# Design review of a minibinder against an AsnC family transcriptional regulator

The target is an AsnC family transcriptional regulator from Pseudomonadota.

Target sequence: MSLDSYDIALLAAIQQDATTPQHALGAQINLSSAAVNRRLKKLAEEGVTRKTVSLVDPEQVGYPLTIITEVEVENERLDLLDAMKRSFLACPQVQQCYYVAGECDFVVIMVVQNMAQYTALTRALFFESNNVKRFKTLVSMSNVKVGLEVPLDAVAG

Starting binder sequence: SNYFVKQTASYIKLMSKELAELDKFIVFKTSVRVNTEEDYDEVMEVVEEYQDPERYFITTDEELLDDGGSANLIVSIYRPGIDPNN

Predicted structure:
Amino acid sequence: MSLDSYDIALLAAIQQDATTPQHALGAQINLSSAAVNRRLKKLAEEGVTRKTVSLVDPEQVGYPLTIITEVEVENERLDLLDAMKRSFLACPQVQQCYYVAGECDFVVIMVVQNMAQYTALTRALFFESNNVKRFKTLVSMSNVKVGLEVPLDAVAG
Amino acid sequence: SNYFVKQTASYIKLMSKELAELDKFIVFKTSVRVNTEEDYDEVMEVVEEYQDPERYFITTDEELLDDGGSANLIVSIYRPGIDPNN
């Protein structure tokens, strides 16, 4: 099923504020509350929306370090890569991980309490895998923009 | 001193200890903005203190910034016989 303009408008609105009441959403896009409810349920059932969560400021909860790690692997065997992916998925401090094309193979974004925690994680994630050739640690000096929002209103045509 | 300089100095100490105890060949790189001579000296003091050329090299490279007083200090830690850029 393809998304129509009402679906796009709903998705844009809930990305800005997921607590907006359905009647207010309907007023914004010219749909009844019932139509909004049906559409939001269908979007969730189809996996277009996945879950609703709060964003937490890491610095205020004792996680002042955001670290970007560029990882180069020794061997691109699928079983070794899958094992690495599983370890990243299982690590709570790994906020994001991308398997990339380019000069490195993974980009891993971590949120940690201090550098000792990061160093311990590198032992568990990189040294124990036996498949890491090199990694480069980039410590964020300022999180200028952090978000997962899709720019649904930015496309003019 | 600068919070990020302190974190980088801590990282250099901890990773040097890991390399001294491990059998594996891994290259580490990191960078930090240094805004004062004091920041630069703090990083270099750790680099010089933890240098152990029988086990690993710690090298630095400096990218001067156009503001006339700042630099990015790039720190690499690697084992002898490994090309850190290979």
């Amino acid at each position: 099923m393809s998304l129509d303009s009402y679906d796009i408008a709903l998705l844009a609105a809930i990305q800005q504020d997921a607590t907006t009441p359905q009647h207010a959403l309907g007023a914004q896009i010219n749909l009844s509350s019932a139509a909004v409810n049906r559409r939001l349920k269908k979007l969730a059932e189809e996996g277009v929306t996945r879950k609703t969560v709060s964003l937490v400021d890491p610095e205020q909860v004792g996680y002042p370090l955001t670290i970007i790690t560029e990882v180069e692997v020794e061997n691109e065997r699928l079983d070794l890569l899958d094992a690495m992916k599983r370890s990243f998925l299982a690590c709570p401090q790994v906020q994001q991980c991308y398997y990339v094309a380019g000069e490195c193979d993974f980009v891993v974004i971590m949120v940690v309490q201090n550098m000792a925690q990061y160093t311990a994680l590198t032992r568990a994630l990189f040294f124990e895998s036996n498949n890491v050739k090199r990694f480069k640690t980039l410590v964020s000096m300022s999180n200028v923009k952090v978000g997962l929002e899709v720019p649904l209103d930015a496309v003019a045509g | 001193s600068n919070y990020f300089v302190k974190q980088t100095a801590s990282y250099i100490k901890l990773m040097s200890k890991e390399l001294a105890e491990l059998d594996k060949f891994i290259v580490f790189k990191t960078s930090v903005r240094v805004n004062t001579e004091e920041d630069y000296d703090e990083v270099m003091e750790v680099v010089e203190e933890y240098q152990d050329p029988e086990r690993y090299f710690i090298t630095t490279d400096e990218e001067l910034l156009d503001d006339g007083g700042s630099a990015n200090l790039i720190v690499s830690i690697y084992r002898p016989g490994i090309d850190p850029n290979n």

All structures and binding outcomes here are computed, not measured in a laboratory.

1. The first step makes the replacement E18I in the binder's first helix. The starting design has no reliably modelled position on the target, so E18 has no assignable contacts. Following E18I, the binder is predicted to bind less tightly. Its placement stays uncertain, leaving the loss unexplained, and the start remains the best design so far.

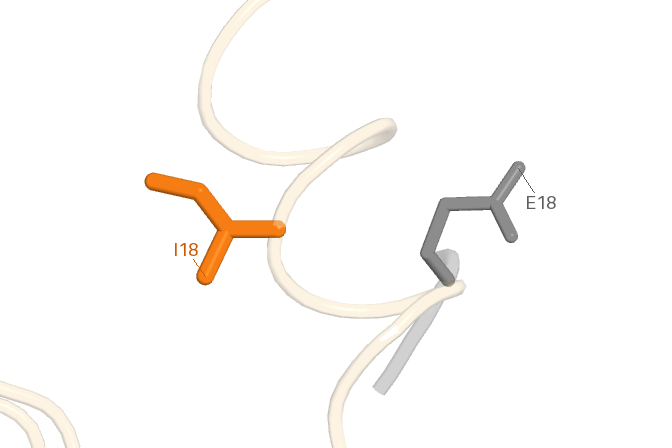
E18I, with the old binder laid onto the new pose, the old side chain gray and the new one orange; target residues, blue in close-ups, are too distant to draw. Throughout, dashed lines are the polar contacts of just the one model drawn; some don't hold up in repeat predictions, and the text doesn't count them.

2. E18D shortens the same acidic side chain, and K24I makes a binder loop residue hydrophobic. Neither old residue has a known partner. The computed outcome, compared with the starting design, is a loss. Again there is no dependable complex to interpret, and both replacements are dropped.

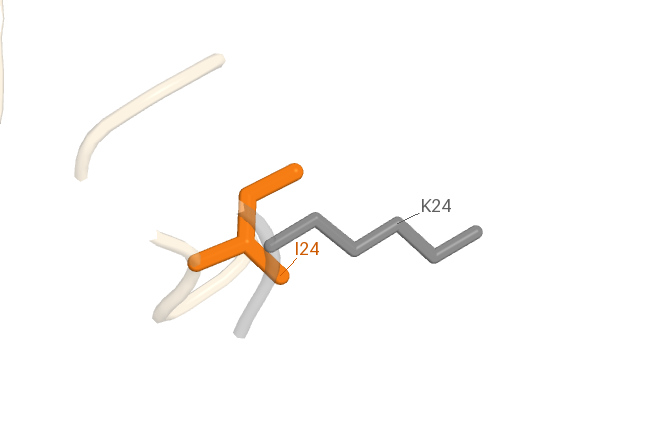
K24I, with the old binder laid onto the new pose and no target residue near enough to draw.

3. Q7F adds an aromatic ring to the binder's first helix, and F25Y adds a hydroxyl in the following loop. The old contacts are likewise unknown. Predicted binding under this pair is impaired. The variant has no trustworthy placement to suggest a cause, and the start is kept.

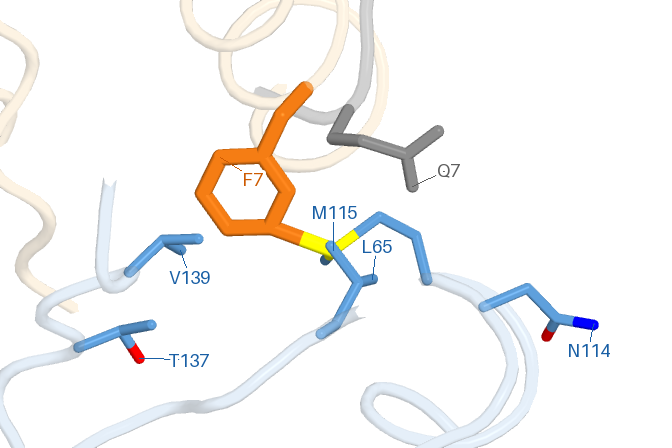
Q7F with target residues L65, N114, M115, T137 and V139.

4. L19F enlarges a hydrophobic residue of the binder's first helix that has no assignable contacts. After L19F, the binder is expected to bind far tighter, and it becomes the best design so far. The complex is now well defined, with F19 against target F127. Contact between the two aromatic rings probably helps settle the helix in one position.

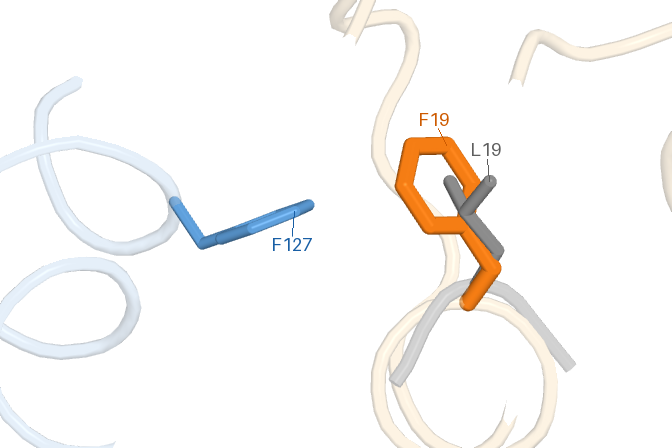
L19F with target residue F127.

5. Y11T and M15N put smaller polar residues in the first helix. Binder Y11 lies against target M115, Y118 and T137 and hydrogen-bonds to T137, while binder M15 touches target F127 and F135. Following these replacements, the binder is predicted to bind far less tightly. It can no longer be placed reliably. Lost hydrophobic bulk is a plausible cause, though either replacement could be responsible.

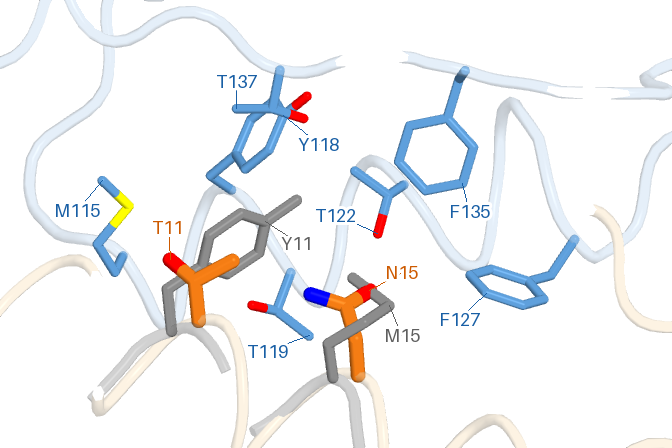
Y11T and M15N laid onto the earlier design's pose, with target residues including M115, Y118, F127, F135 and T137.

6. E18K reverses the charge of a binder residue that touches target T119 and forms a salt bridge with target R123. The modelled outcome, against the best design so far, is a large loss. K18 finds no lasting partner, the binder shifts, and its Y11 loses target Y118 and T137. A positive charge near R123 probably turns attraction into repulsion.

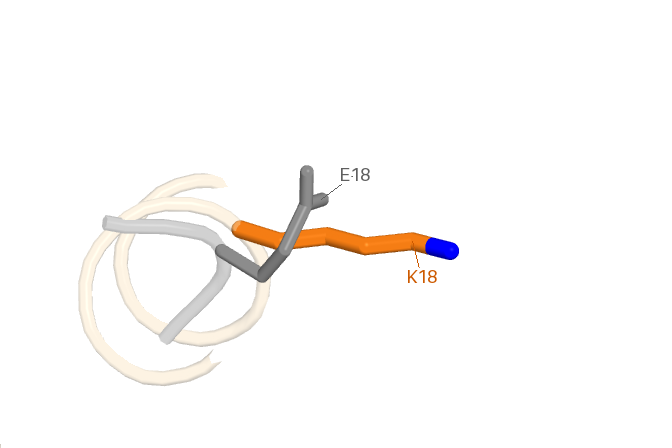
E18K, with the old binder laid onto the new pose and no target residue within drawing range.

7. L14E comes together with E62L. Binder L14 rests on target M115, A116 and T119, whereas E62, in the binder's second strand, makes no consistent contact. Predicted binding under the pair is severely impaired. E14 holds nothing, binder Y3 leaves target L65, and binder E18 leaves target T119 and R123. L62 meets target F127 and F135, with a backbone hydrogen bond to the latter. This suggests a rearranged interface, caused by charge at a largely nonpolar contact, a competing hydrophobic site, or both.

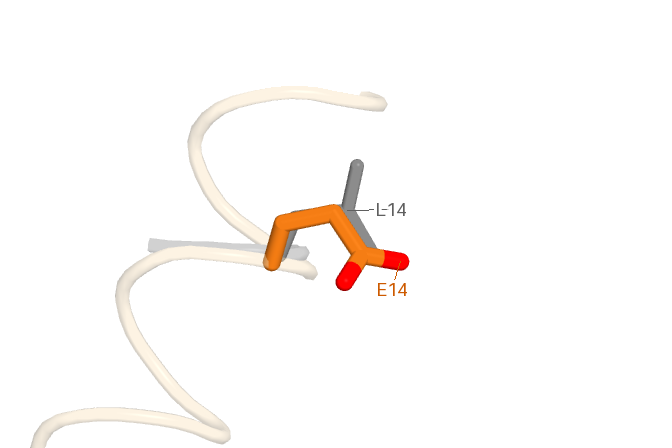
L14E, with the old binder laid onto the new pose and no target residue close enough to show.

8. L22Y and F28Y introduce two tyrosines. Binder loop residue L22 touches target R123 and F127, and F28, in the binder's first strand, touches target F135. After both replacements, the binder is expected to bind far more loosely. No reliable complex emerges. A ring may be too bulky at position 22, or a hydroxyl costly to bury at 28.

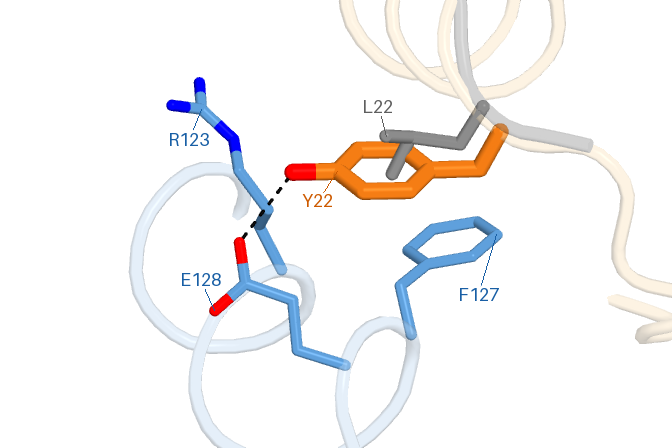
L22Y with target residues R123, F127 and E128.

9. Y3F removes the hydroxyl from a binder helix residue that leans on target L65. Following Y3F, the binder is predicted to bind about as tightly as the best design so far. F3 keeps the L65 contact, suggesting that the ring is sufficient there. Y3 is retained.

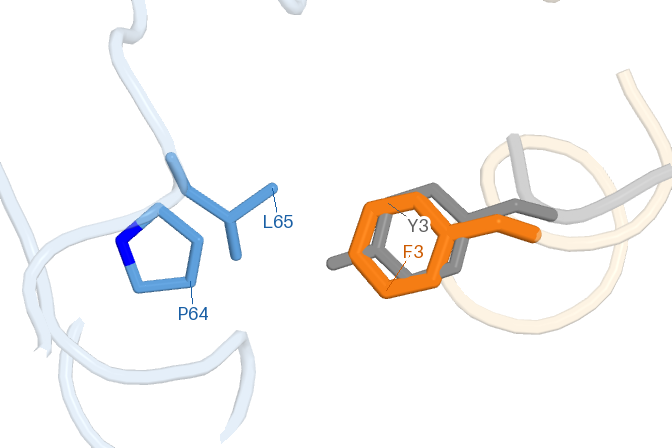
Y3F with target residues P64 and L65.

10. D83K reverses the charge of a binder loop residue that only grazes target R134. The computed outcome, relative to the best design so far, is a large loss. The binder's position becomes uncertain. Repulsion from R134 is possible, but so slight a contact does not explain the size of the effect.

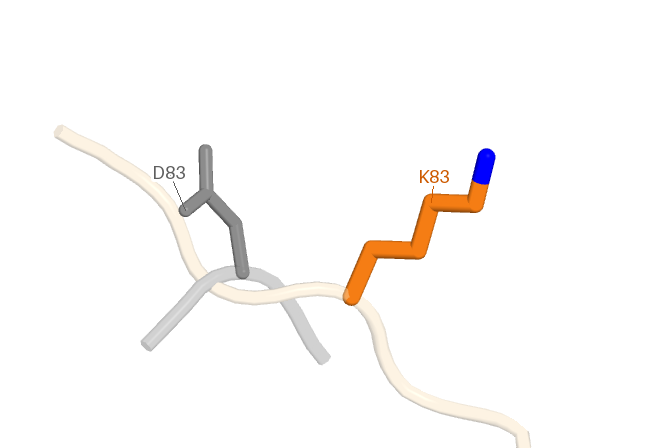
D83K laid onto the earlier design's pose, with no target residue near enough to draw.

11. Y11T is now paired with D83Q. Binder Y11 contacts target M115, Y118 and T137, and binder D83 brushes target R134. Modelled binding under these replacements is greatly impaired. As in step 5, the binder has no dependable placement. The shared Y11T points to the missing ring, but position 83 is also sensitive, so the blame cannot be assigned.

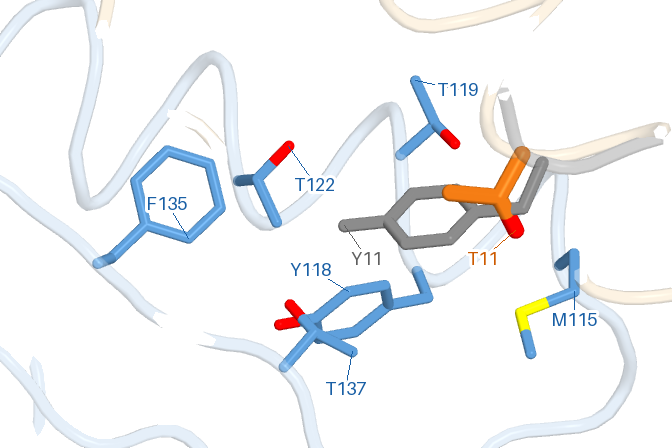
Y11T laid onto the earlier design's pose, with target residues including M115, Y118 and T137.

12. F25L and K29N alter the binder's loop and first strand. F25 just reaches target K133, while K29 lies against target R134 and K136 and makes backbone hydrogen bonds with target F135 and T137. After this pair, the binder is expected to bind tighter, and both replacements are carried forward. L25 still skims K133, and N29 keeps the backbone bonds and the K136 contact but leaves R134. Removing a positive charge beside two basic residues plausibly helps, although F25L may contribute.

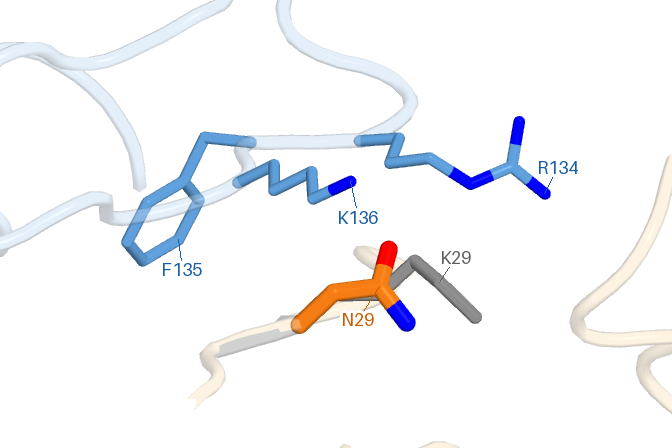
K29N with target residues R134, F135 and K136.

13. L22D is combined with N29F. Binder L22 touches target R123 and F127, and binder N29 pairs with the target strand beside K136. Following these replacements, the binder is predicted to bind much less tightly. F29 keeps the contacts of N29, while D22 retains only F127. Binder K24 and I26 lose F127, I26 also loses target V132, and binder L25 gains F127. These changes suggest that aspartate disturbs the loop's hydrophobic packing, without clearing N29F.

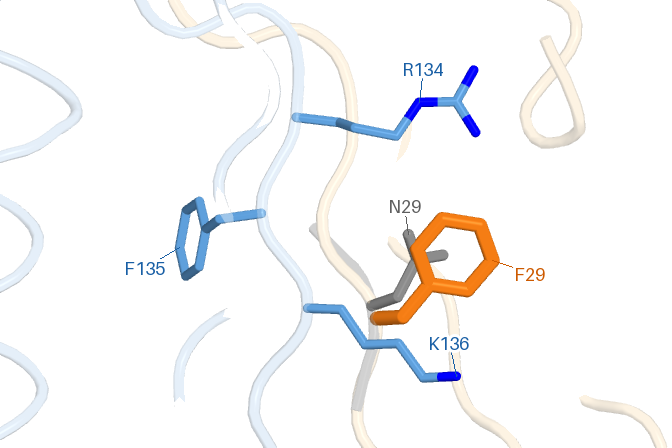
N29F with target residues R134, F135 and K136.

14. T30Y enlarges a binder strand residue that hydrogen-bonds to the backbone of target T137. The predicted outcome, set against the best design so far, is a large loss. The complex is no longer well defined. Tyrosine probably cannot reproduce threonine's short reach to the backbone and may crowd the paired strands.

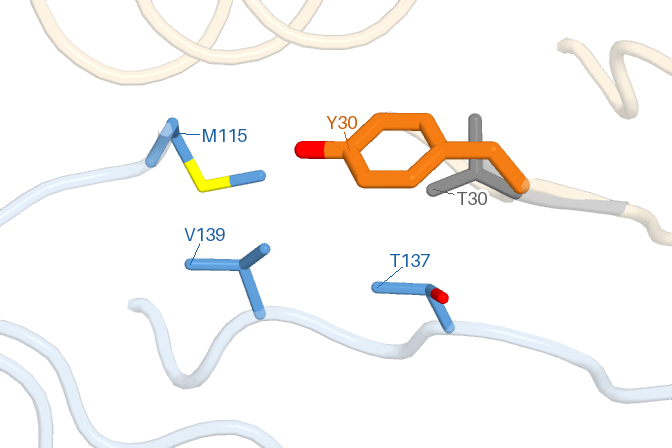
T30Y with target residues M115, T137 and V139.

15. Q7D and L14Y both fall in the binder's first helix. Q7 touches target M115, and L14 touches target M115, A116 and T119. Computed binding under the pair is strongly impaired. No reliable placement remains. Charge beside methionine or a large ring between closely set helices could each account for this.

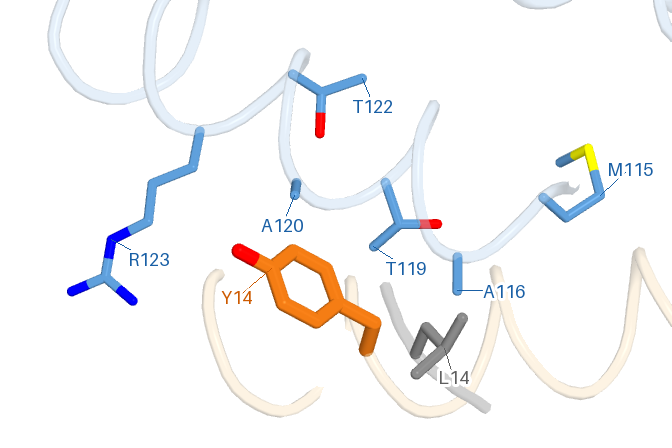
L14Y with target residues including M115, A116, T119 and R123.

16. Y11H comes with V27L. Binder Y11 sits against target M115, Y118 and T137, while binder V27 touches target R134 and makes backbone hydrogen bonds with target K133 and F135. After these replacements, the binder is expected to bind much more loosely. Its contacts can no longer be assigned. Histidine is smaller and more polar than tyrosine, and leucine favors strands less than valine, so either may be at fault.

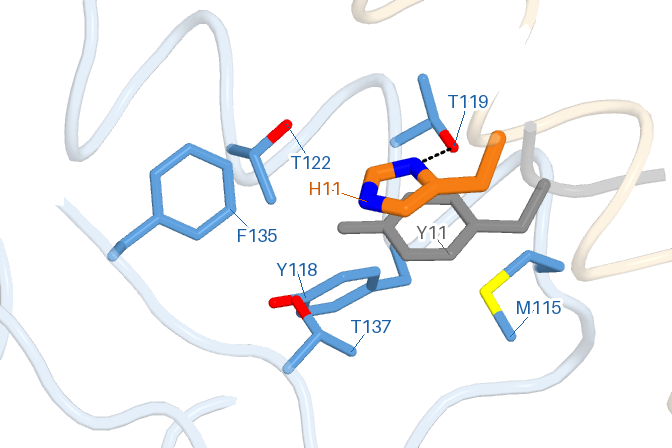
Y11H with target residues including M115, Y118, F135 and T137.

17. E18I is combined with N29E. Binder E18 touches target T119 and forms a salt bridge with target R123, and binder N29 pairs with the target strand and touches its K136. Following both replacements, the binder is predicted to bind more tightly, and both are kept. I18 lies against target T119 and F127, and E29 adds a salt bridge to K136 while preserving the backbone bonds. Binder L14 loses target M115. The new hydrophobic contact, the new charge pair or both may outweigh what is lost. E18I alone fares worse in step 1, so either its effect depends on the surrounding design or N29E compensates for it.

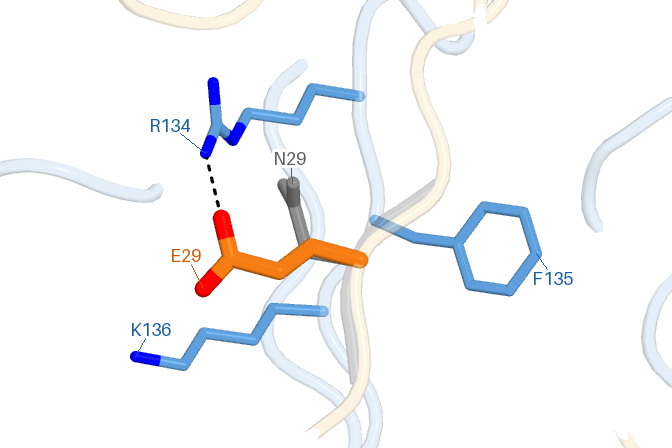
N29E with target residues R134, F135 and K136.

18. L14V shortens a binder helix residue that rests on target A116 and T119. The modelled outcome, compared with the best design so far, is a large loss. V14 reaches only T119, and binder I18, L22 and I26 lose target T119, R123 and V132, respectively. Valine's shorter reach and weaker preference for helices probably change how the helix and loop sit.

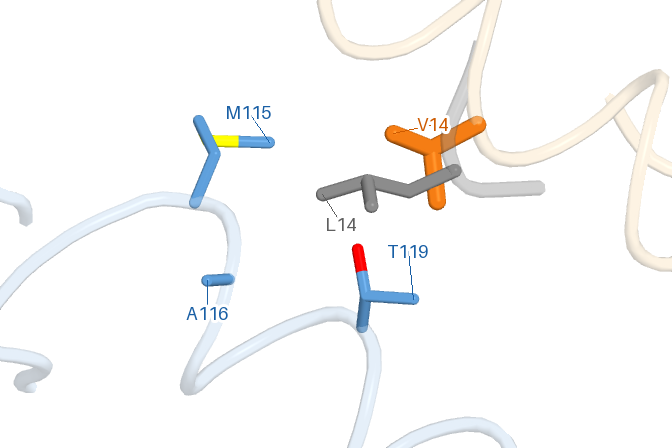
L14V with target residues M115, A116 and T119.

The best design overall comes from step 17. It differs from the start by E18I, L19F, F25L and K29E, and is predicted to bind far better, with a confidently modelled interface.

Final binder sequence: SNYFVKQTASYIKLMSKIFAELDKLIVFETSVRVNTEEDYDEVMEVVEEYQDPERYFITTDEELLDDGGSANLIVSIYRPGIDPNN

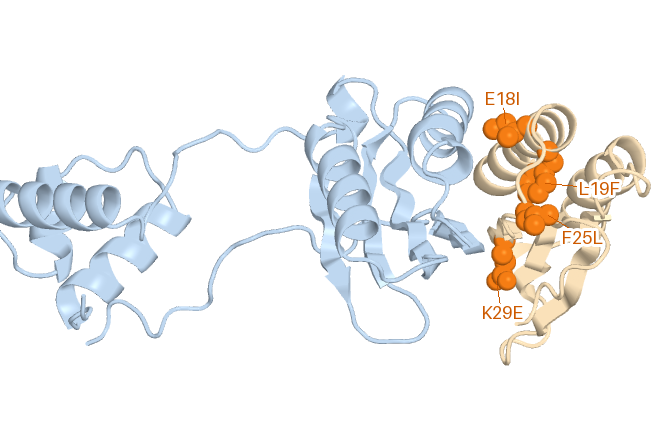
The whole final complex, with the target pale blue, the binder pale orange and side chains that differ from the start as orange spheres.

The predictions favor a binder that surrounds target F127 and F135 with hydrophobic side chains. Binder M15, I18, F19, L22, I26 and F28 supply these, and the ring at 19 is the only gain traced to a single replacement. Against the target helix, the favored binder residues are tyrosine at 11, which offers both a ring and a hydrogen bond to T137 on the target strand, and leucine at 14, where even valine is predicted to be costly. Either tyrosine or phenylalanine serves at binder position 3. Binder F4 lies against target V139 and M141, and binder E21 forms a salt bridge with target R123, though neither is varied.

The predictions also favor backbone pairing of binder positions 27 and 29 with the target strand from K133 to T137, followed by a small hydrogen-bonding residue such as T30. That target strand is rich in basic residues, and the better designs carry asparagine or glutamate at binder position 29.

The clearest things to avoid in the binder are lysine at 18 or 83, a shorter side chain at 14 and a bulky ring at 30. Smaller polar residues at 11 or 15, acids at 7, 14 or 22, and tyrosine at 14, 22 or 28 also accompany large predicted losses, though that evidence comes only from paired replacements.